# Side chains at a nanobody interface with a DUF4232 protein

The target is a DUF4232 domain-containing protein from Actinomycetes.

Target sequence: MSSTPGAPAACQSSDLGASLNSGDGGAAGSQLPNLVLANIGTQTCTLRGYPGVSFVGNNNGTQLGASGVQVDQSSVQTVTLAPRAAAVSHLRIVQASNFPSDKCQPAAADGLRIYPPDQTAALFVQSSSFTACTNDALALISVGPMEPSS

Starting nanobody binder, numbered sequentially rather than by an antibody scheme: QVQLVESGGGSVQAGGSLRLSCVASGDTLSILDMGWFRQAPGKEREGVAALTGEYGIKYYADSVKGRFTVSLDNAKNTVYLQMNSLKPEDTALYYCAAQTGTTLLDFMRGVAPYWGQGTQVTVSA

Co-folded model of the target and the binder:
Amino acid sequence: MSSTPGAPAACQSSDLGASLNSGDGGAAGSQLPNLVLANIGTQTCTLRGYPGVSFVGNNNGTQLGASGVQVDQSSVQTVTLAPRAAAVSHLRIVQASNFPSDKCQPAAADGLRIYPPDQTAALFVQSSSFTACTNDALALISVGPMEPSS
Amino acid sequence: QVQLVESGGGSVQAGGSLRLSCVASGDTLSILDMGWFRQAPGKEREGVAALTGEYGIKYYADSVKGRFTVSLDNAKNTVYLQMNSLKPEDTALYYCAAQTGTTLLDFMRGVAPYWGQGTQVTVSA
């Protein structure tokens, strides 16, 4: 294994825990939760870029609808996480009821599947708060870049 | 000092459910994480599930993912373990633990200053 001395490595999925908080509440037919990625491991690591975010359902990890779309492209930064520190991604999740049901094809989500930036191993955040649109032409989730928690 | 008291253990047939409770008292504001461990006869104690107080991060051993759920009632200083789809191999003495100064992964390896007395869970075939 080759390593660069002195610089913290990128956070791996196994070093991170994910959760949601309600953030700023709701706005104009959307929920605005914050996705929290916290360093649950023993080493400082870094996050840079966007998490992958999608609804999953059917109690089997089936993705429901479109993956989240990245927003706020100009504010990408590297966040350094010591053990127990966290970074946030601000999400906007459009209410499925804003669309006719024959367009949306709504389904209750079991929660969110999360890929930390540049990772292929997913994390899961259980939540019964969301209804997905299974029509993947409708992107309900907007995903901000990882940023320091306030 | 923190005291932890478990309850909710018992006997159940395979496929059944139980809910364990752990009430924390004393210096509860110092607690960073709470969690559940278990020890079957002749085996080492293993971490089952944990929850961070600060961010609400939940961690589960692979053997229980999808079947067990940890949750916290902040108003009652109580952590719960909901155990569904129980199997005979889940039979063990279940302990509540709390930690105040280490990482969640070290906690899941059993690094904790505060432990309950344990509550027995027995799952018959």

All structures and binding effects described here come from prediction, not measurement.

## Loop contacts with the target's Arg84, Ser19 and Ile40

The first variant gives the binder tryptophan in place of Asp33, valine in place of Tyr55 and phenylalanine in place of Leu105. Asp33, in the CDR1 loop, forms a salt bridge with target Arg84. Tyr55, in CDR2, hydrogen-bonds through its backbone to the target's Ser19 and lies against Val36, Ala38 and Ala86. Leu105, in CDR3, rests on target Ile40 and Gly41 and shares a backbone-to-backbone hydrogen bond with Ile40.

Following these replacements, the complex shows greatly impaired predicted binding. No reliable pose emerges, so the loss cannot be traced to one contact. The starting design remains the parent sequence, the best so far and the basis for further changes.

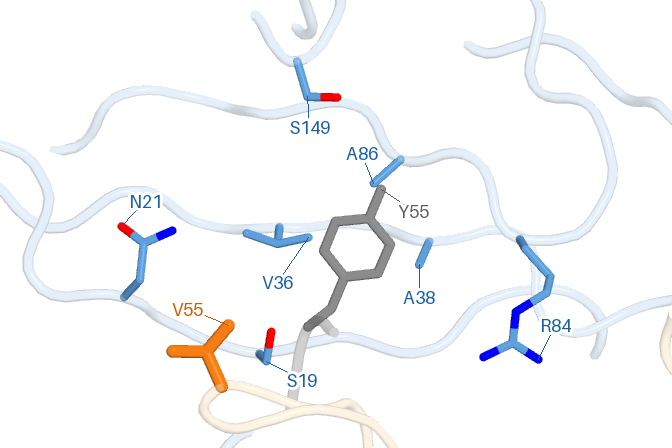
Valine (new, orange) in place of binder Tyr55 (old, gray), overlaid on the parent pose, with target residues in blue, including Ser19, Val36, Ala38 and Ala86. Dashes in these pictures mark polar contacts in a single prediction; only those that persist from model to model count as bonds in the text.

Next, tryptophan in place of Asp33, the partner of target Arg84, accompanies isoleucine in place of Thr103, a CDR3 residue lying against target Gly41 and Thr42. It would seem that the pair leaves predicted affinity far lower. The binder's placement becomes uncertain. Losing the salt bridge could be responsible, as could exchanging threonine's hydroxyl for a larger nonpolar group.

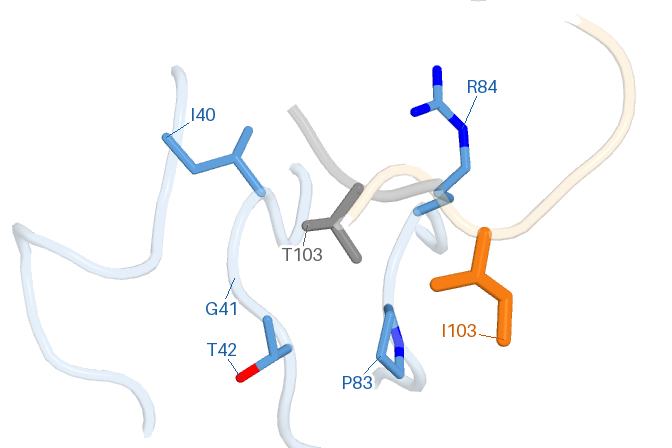
Isoleucine in place of binder Thr103, overlaid on the parent pose near target Ile40, Gly41 and Thr42.

Another variant has proline in place of Asp33, valine in place of Tyr55 and tyrosine in place of Leu105, where the old residues meet target Arg84, Val36 and Ile40, respectively. The model says these replacements severely weaken the interface. It offers no dependable contacts, but the lost charge, proline's backbone constraint and the altered packing shapes are all plausible causes.

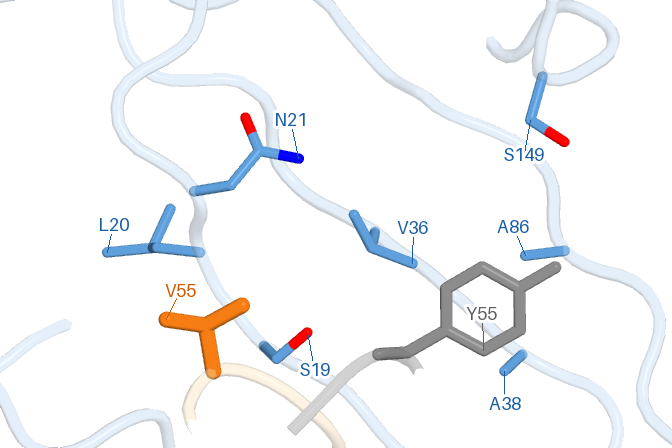
Valine in place of binder Tyr55, superimposed on the parent pose beside target Ser19, Val36, Ala38 and Ala86.

Now consider tryptophan in place of Tyr55, which covers the target's Val36, Ala38 and Ala86, with aspartate in place of Leu105, which rests on target Ile40. If both are applied, binding is expected to fall sharply. The pose is unresolved even with Asp33 retained. The larger ring may fit poorly, or a carboxylate may be costly against nonpolar Ile40.

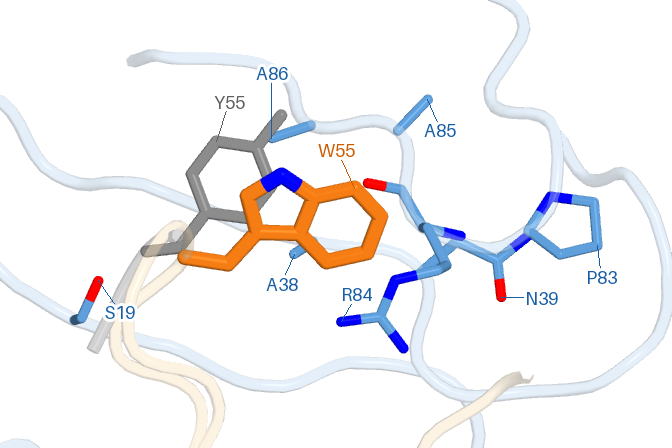
Tryptophan in place of binder Tyr55, overlaid on the parent pose near target Ser19, Ala38, Arg84 and Ala86.

Within CDR3, glutamate in place of Thr102 joins isoleucine in place of Thr103. The backbone of Thr102 hydrogen-bonds to target Arg84, while Thr103 touches target Gly41 and Thr42. Compared with the parent sequence, this pair produces much looser predicted binding. No convincing arrangement is found. Ile103 is suspect because it recurs in poor variants, although neither isolates it.

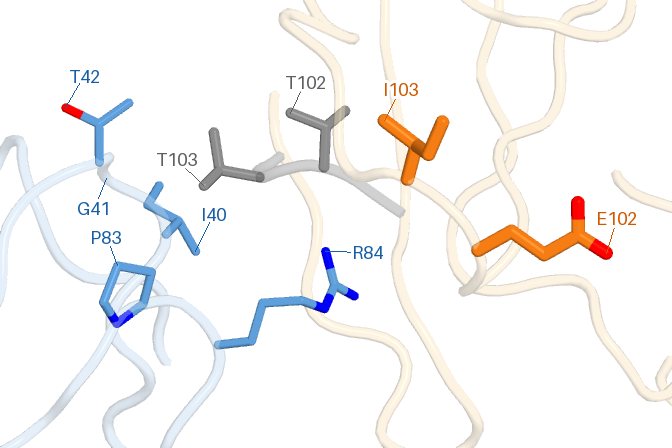
Glutamate in place of binder Thr102 and isoleucine in place of Thr103, overlaid on the parent pose near target Gly41, Thr42 and Arg84.

## The interface rim and the target's Gly41 loop

Arginine in place of Gly53 alters a CDR2 position that has no steady contact with the target. The prediction classes this replacement as affinity-enhancing. Arg53 makes no lasting contact either, so contacts do not explain the gain, though replacing flexible glycine might steady the loop. Arg53 enters the parent sequence.

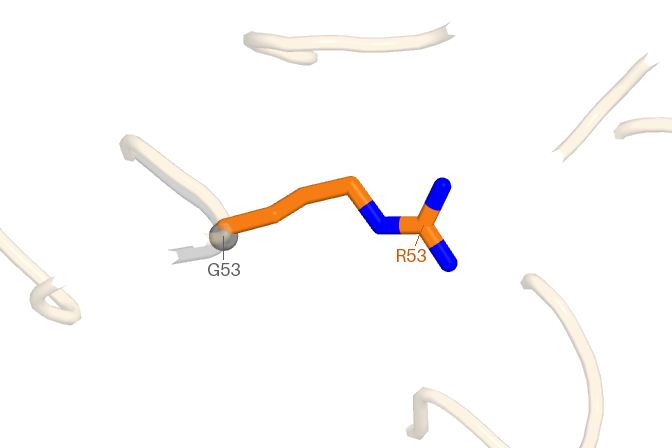
Arginine in place of binder Gly53, with no target residue near enough to show.

In CDR1, isoleucine in place of Leu32 reshapes a side chain that leans on target Arg84. Following this replacement, the complex shows essentially unchanged predicted binding. Ile32 still meets Arg84, while binder Ile57 loses its contact with target Ser19. Either isomer apparently offers enough nonpolar surface, and the parent sequence keeps leucine.

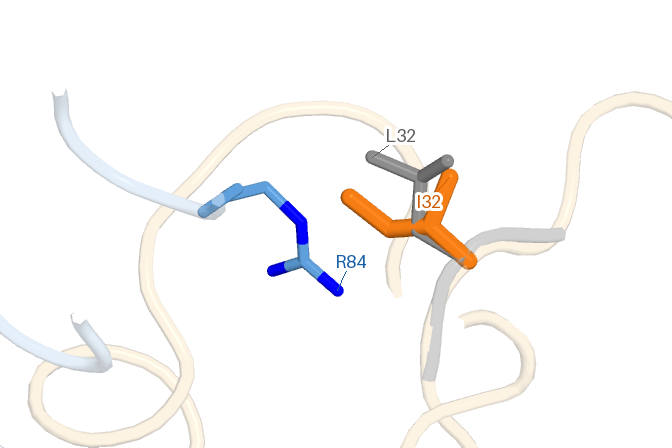
Isoleucine in place of binder Leu32, beside target Arg84.

Aspartate in place of Thr103 changes only the binder residue lying against target Gly41 and Thr42. It would seem that this leaves computed affinity much lower. No trustworthy pose remains. Pressing a charge against this loop probably strips away water without supplying a compensating partner, and threonine's branched shape may also matter. Thr103 stays.

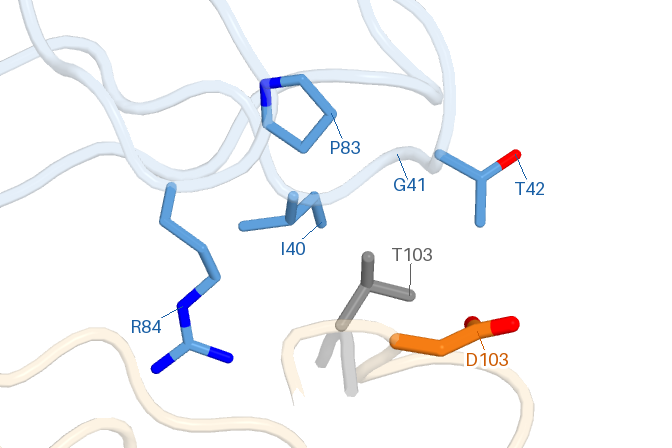
Aspartate in place of binder Thr103, with target Ile40, Gly41, Thr42, Pro83 and Arg84.

## Around the target's Arg84

The next variant combines isoleucine in place of Thr28 and aspartate in place of Leu29, both in CDR1, with aspartate in place of Glu54 in CDR2. None of the old residues holds a steady target contact. The model says the combination strengthens the interface.

Asp54 now forms a salt bridge with target Arg84, while Ile28 and Asp29 make no persistent contact. The shorter acid may position its charge better, but its contribution is not tested separately. All three replacements join the parent sequence.

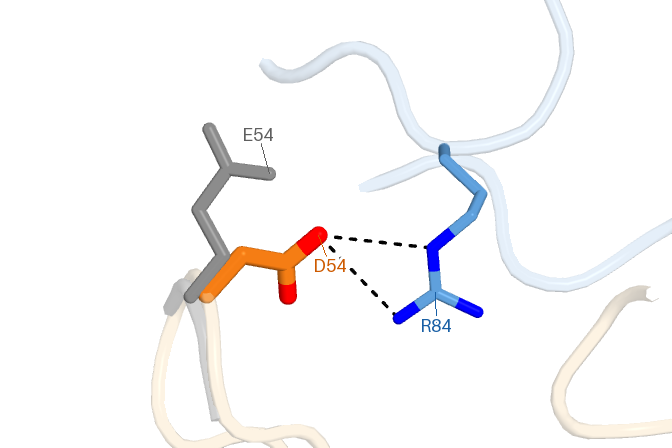
Aspartate in place of binder Glu54, beside target Arg84.

Phenylalanine in place of Thr102 puts a ring on the residue whose backbone bonds to target Arg84. If this replacement is applied, binding is predicted to go down. The backbone bond survives, so the contacts leave the decline unexplained. A small polar side chain may better support the loop's shape, and threonine is retained.

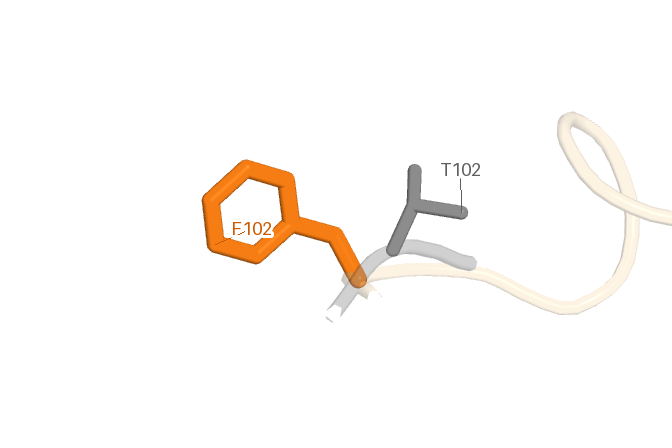
Phenylalanine in place of binder Thr102, with no target residue close enough to draw.

Alanine in place of Thr102, at that same hydrogen-bonding position, comes with asparagine in place of Thr52, a CDR2 residue that only grazes target Arg84. Compared with the parent sequence, these produce looser modelled binding. Both positions keep their relationship to Arg84, and binder Tyr55 regains a contact with target Ala38 that has lapsed in the parent sequence, so contacts give no clear cause. Threonine itself may matter at 102, although Asn52 could contribute here. Neither replacement is kept.

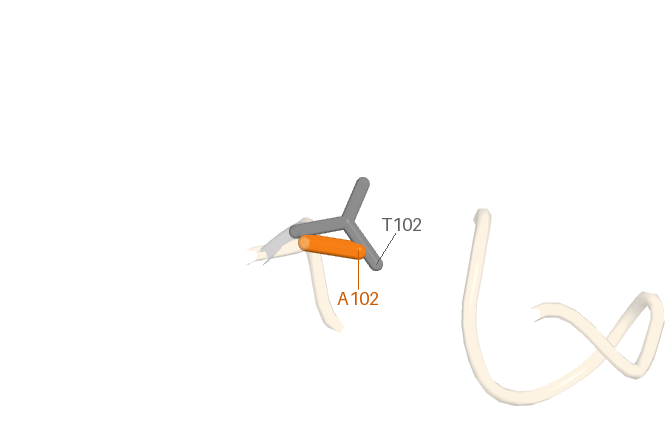
Alanine in place of binder Thr102, with no target residue in drawing range.

Asparagine in place of Asp54 is next combined with isoleucine in place of Thr103 and valine in place of Leu105. Asp54 pairs with target Arg84, and the other two cover the target loop from Ile40 to Thr42. Following these replacements, the complex shows severely impaired predicted binding. The binder cannot be placed reliably. Neutralizing the acid and reshaping CDR3 could each contribute, and the parent sequence stands.

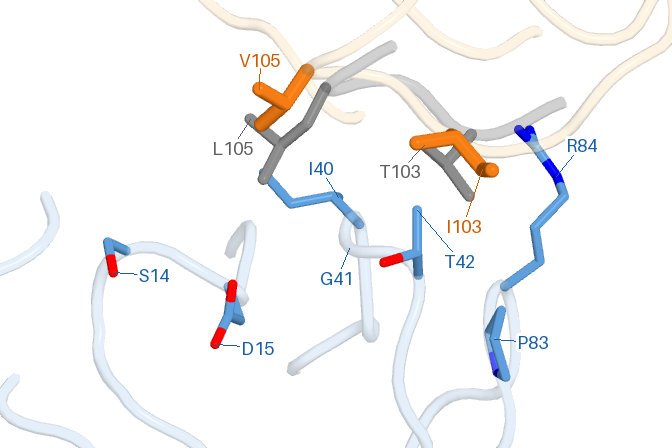
Isoleucine in place of binder Thr103 and valine in place of Leu105, overlaid on the parent pose near target Ile40, Gly41 and Thr42.

Aspartate in place of Thr52 introduces an acid where the binder just brushes target Arg84. It would seem that this leaves predicted affinity about where it was. Asp52 forms a salt bridge with Arg84, and binder Tyr55 gains both a hydrogen bond to that arginine's backbone and contact with target Ala38. Meanwhile, binder Ile57 loses touch with target Ala18. With Asp33 and Asp54 already engaging the arginine, another acid may merely repay the cost of crowding like charges. Thr52 stays.

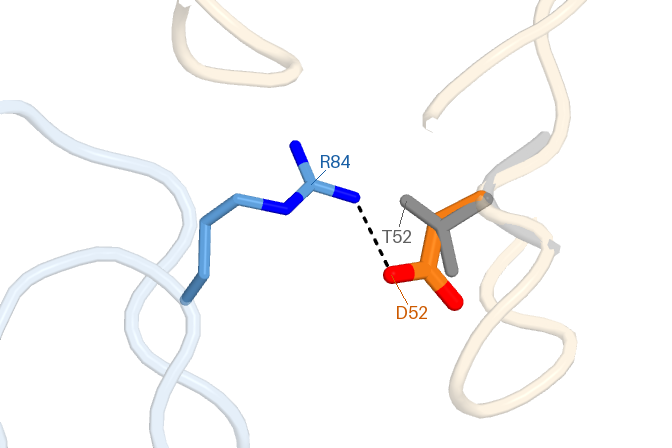
Aspartate in place of binder Thr52, beside target Arg84.

## Along CDR2 and CDR3

One variant has glycine in place of Asp33, proline in place of Gly56 and threonine in place of Leu104. Asp33 pairs with target Arg84, Gly56 in CDR2 skims target Ser19, and Leu104 in CDR3 presses on target Ile40. The model says this set greatly weakens the interface. With no credible pose, the lost charge, a constrained CDR2 and reduced nonpolar packing all remain possible reasons. None of the three is carried forward.

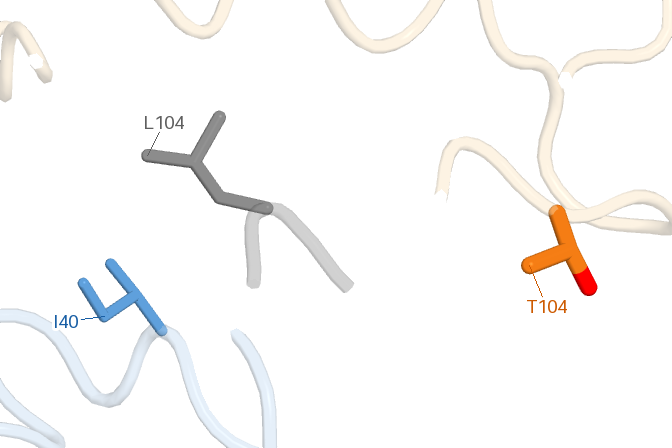
Threonine in place of binder Leu104, superimposed on the parent pose beside target Ile40.

Leucine in place of Lys58 in CDR2 and lysine in place of Gly101 in CDR3 change two positions without steady target contacts. The prediction marks the pair as affinity-enhancing. Neither new residue engages the target consistently, so any benefit is presumably indirect, perhaps through loop shape, and cannot be assigned to either alone. Both enter the parent sequence.

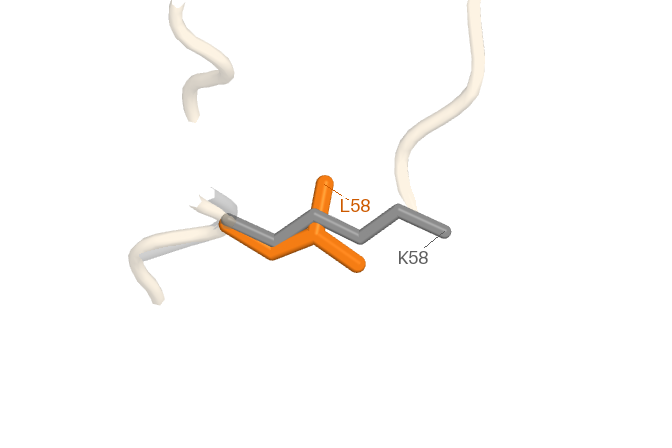
Leucine in place of binder Lys58, with no target residue near enough to show.

## The whole interface

The best design carries Ile28, Asp29, Arg53, Asp54, Leu58 and Lys101. It is predicted to bind far better than the starting nanobody, and its interface is modelled with confidence.

Final sequence: QVQLVESGGGSVQAGGSLRLSCVASGDIDSILDMGWFRQAPGKEREGVAALTRDYGILYYADSVKGRFTVSLDNAKNTVYLQMNSLKPEDTALYYCAAQTKTTLLDFMRGVAPYWGQGTQVTVSA

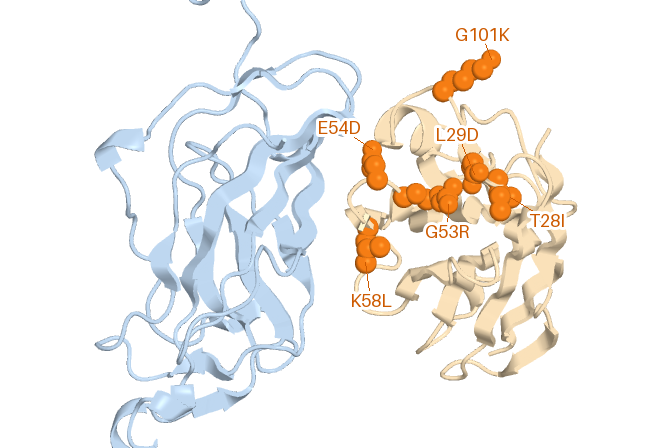
The whole final complex, with the target pale blue, the binder pale orange and side chains that differ from the start as orange spheres.

The predictions favor acids at binder positions 33 and 54 to pair with target Arg84, with leucine or isoleucine at 32 alongside. An extra acid at 52 brings no clear benefit. On the target's strands, the favored design keeps aromatic Tyr55 against Val36 and Ala86, with its backbone bonded to Ser19, and nonpolar Ile57 over Gly17, Ala18 and Ala38. In CDR3 they favor small, polar threonines at 102 and 103, and leucines at 104 and 105 against target Ile40, with backbone hydrogen bonds from 102 and 105.

The clearest things to avoid are aspartate at 103 and phenylalanine at 102, each unfavorable alone. Replacing Asp33, Tyr55, Leu104 or Leu105, or putting isoleucine at 103, also looks risky, though that evidence comes only from combinations. Overall, the predictions favor preserving these contact residues and varying nearby loop positions that start without a steady hold on the target.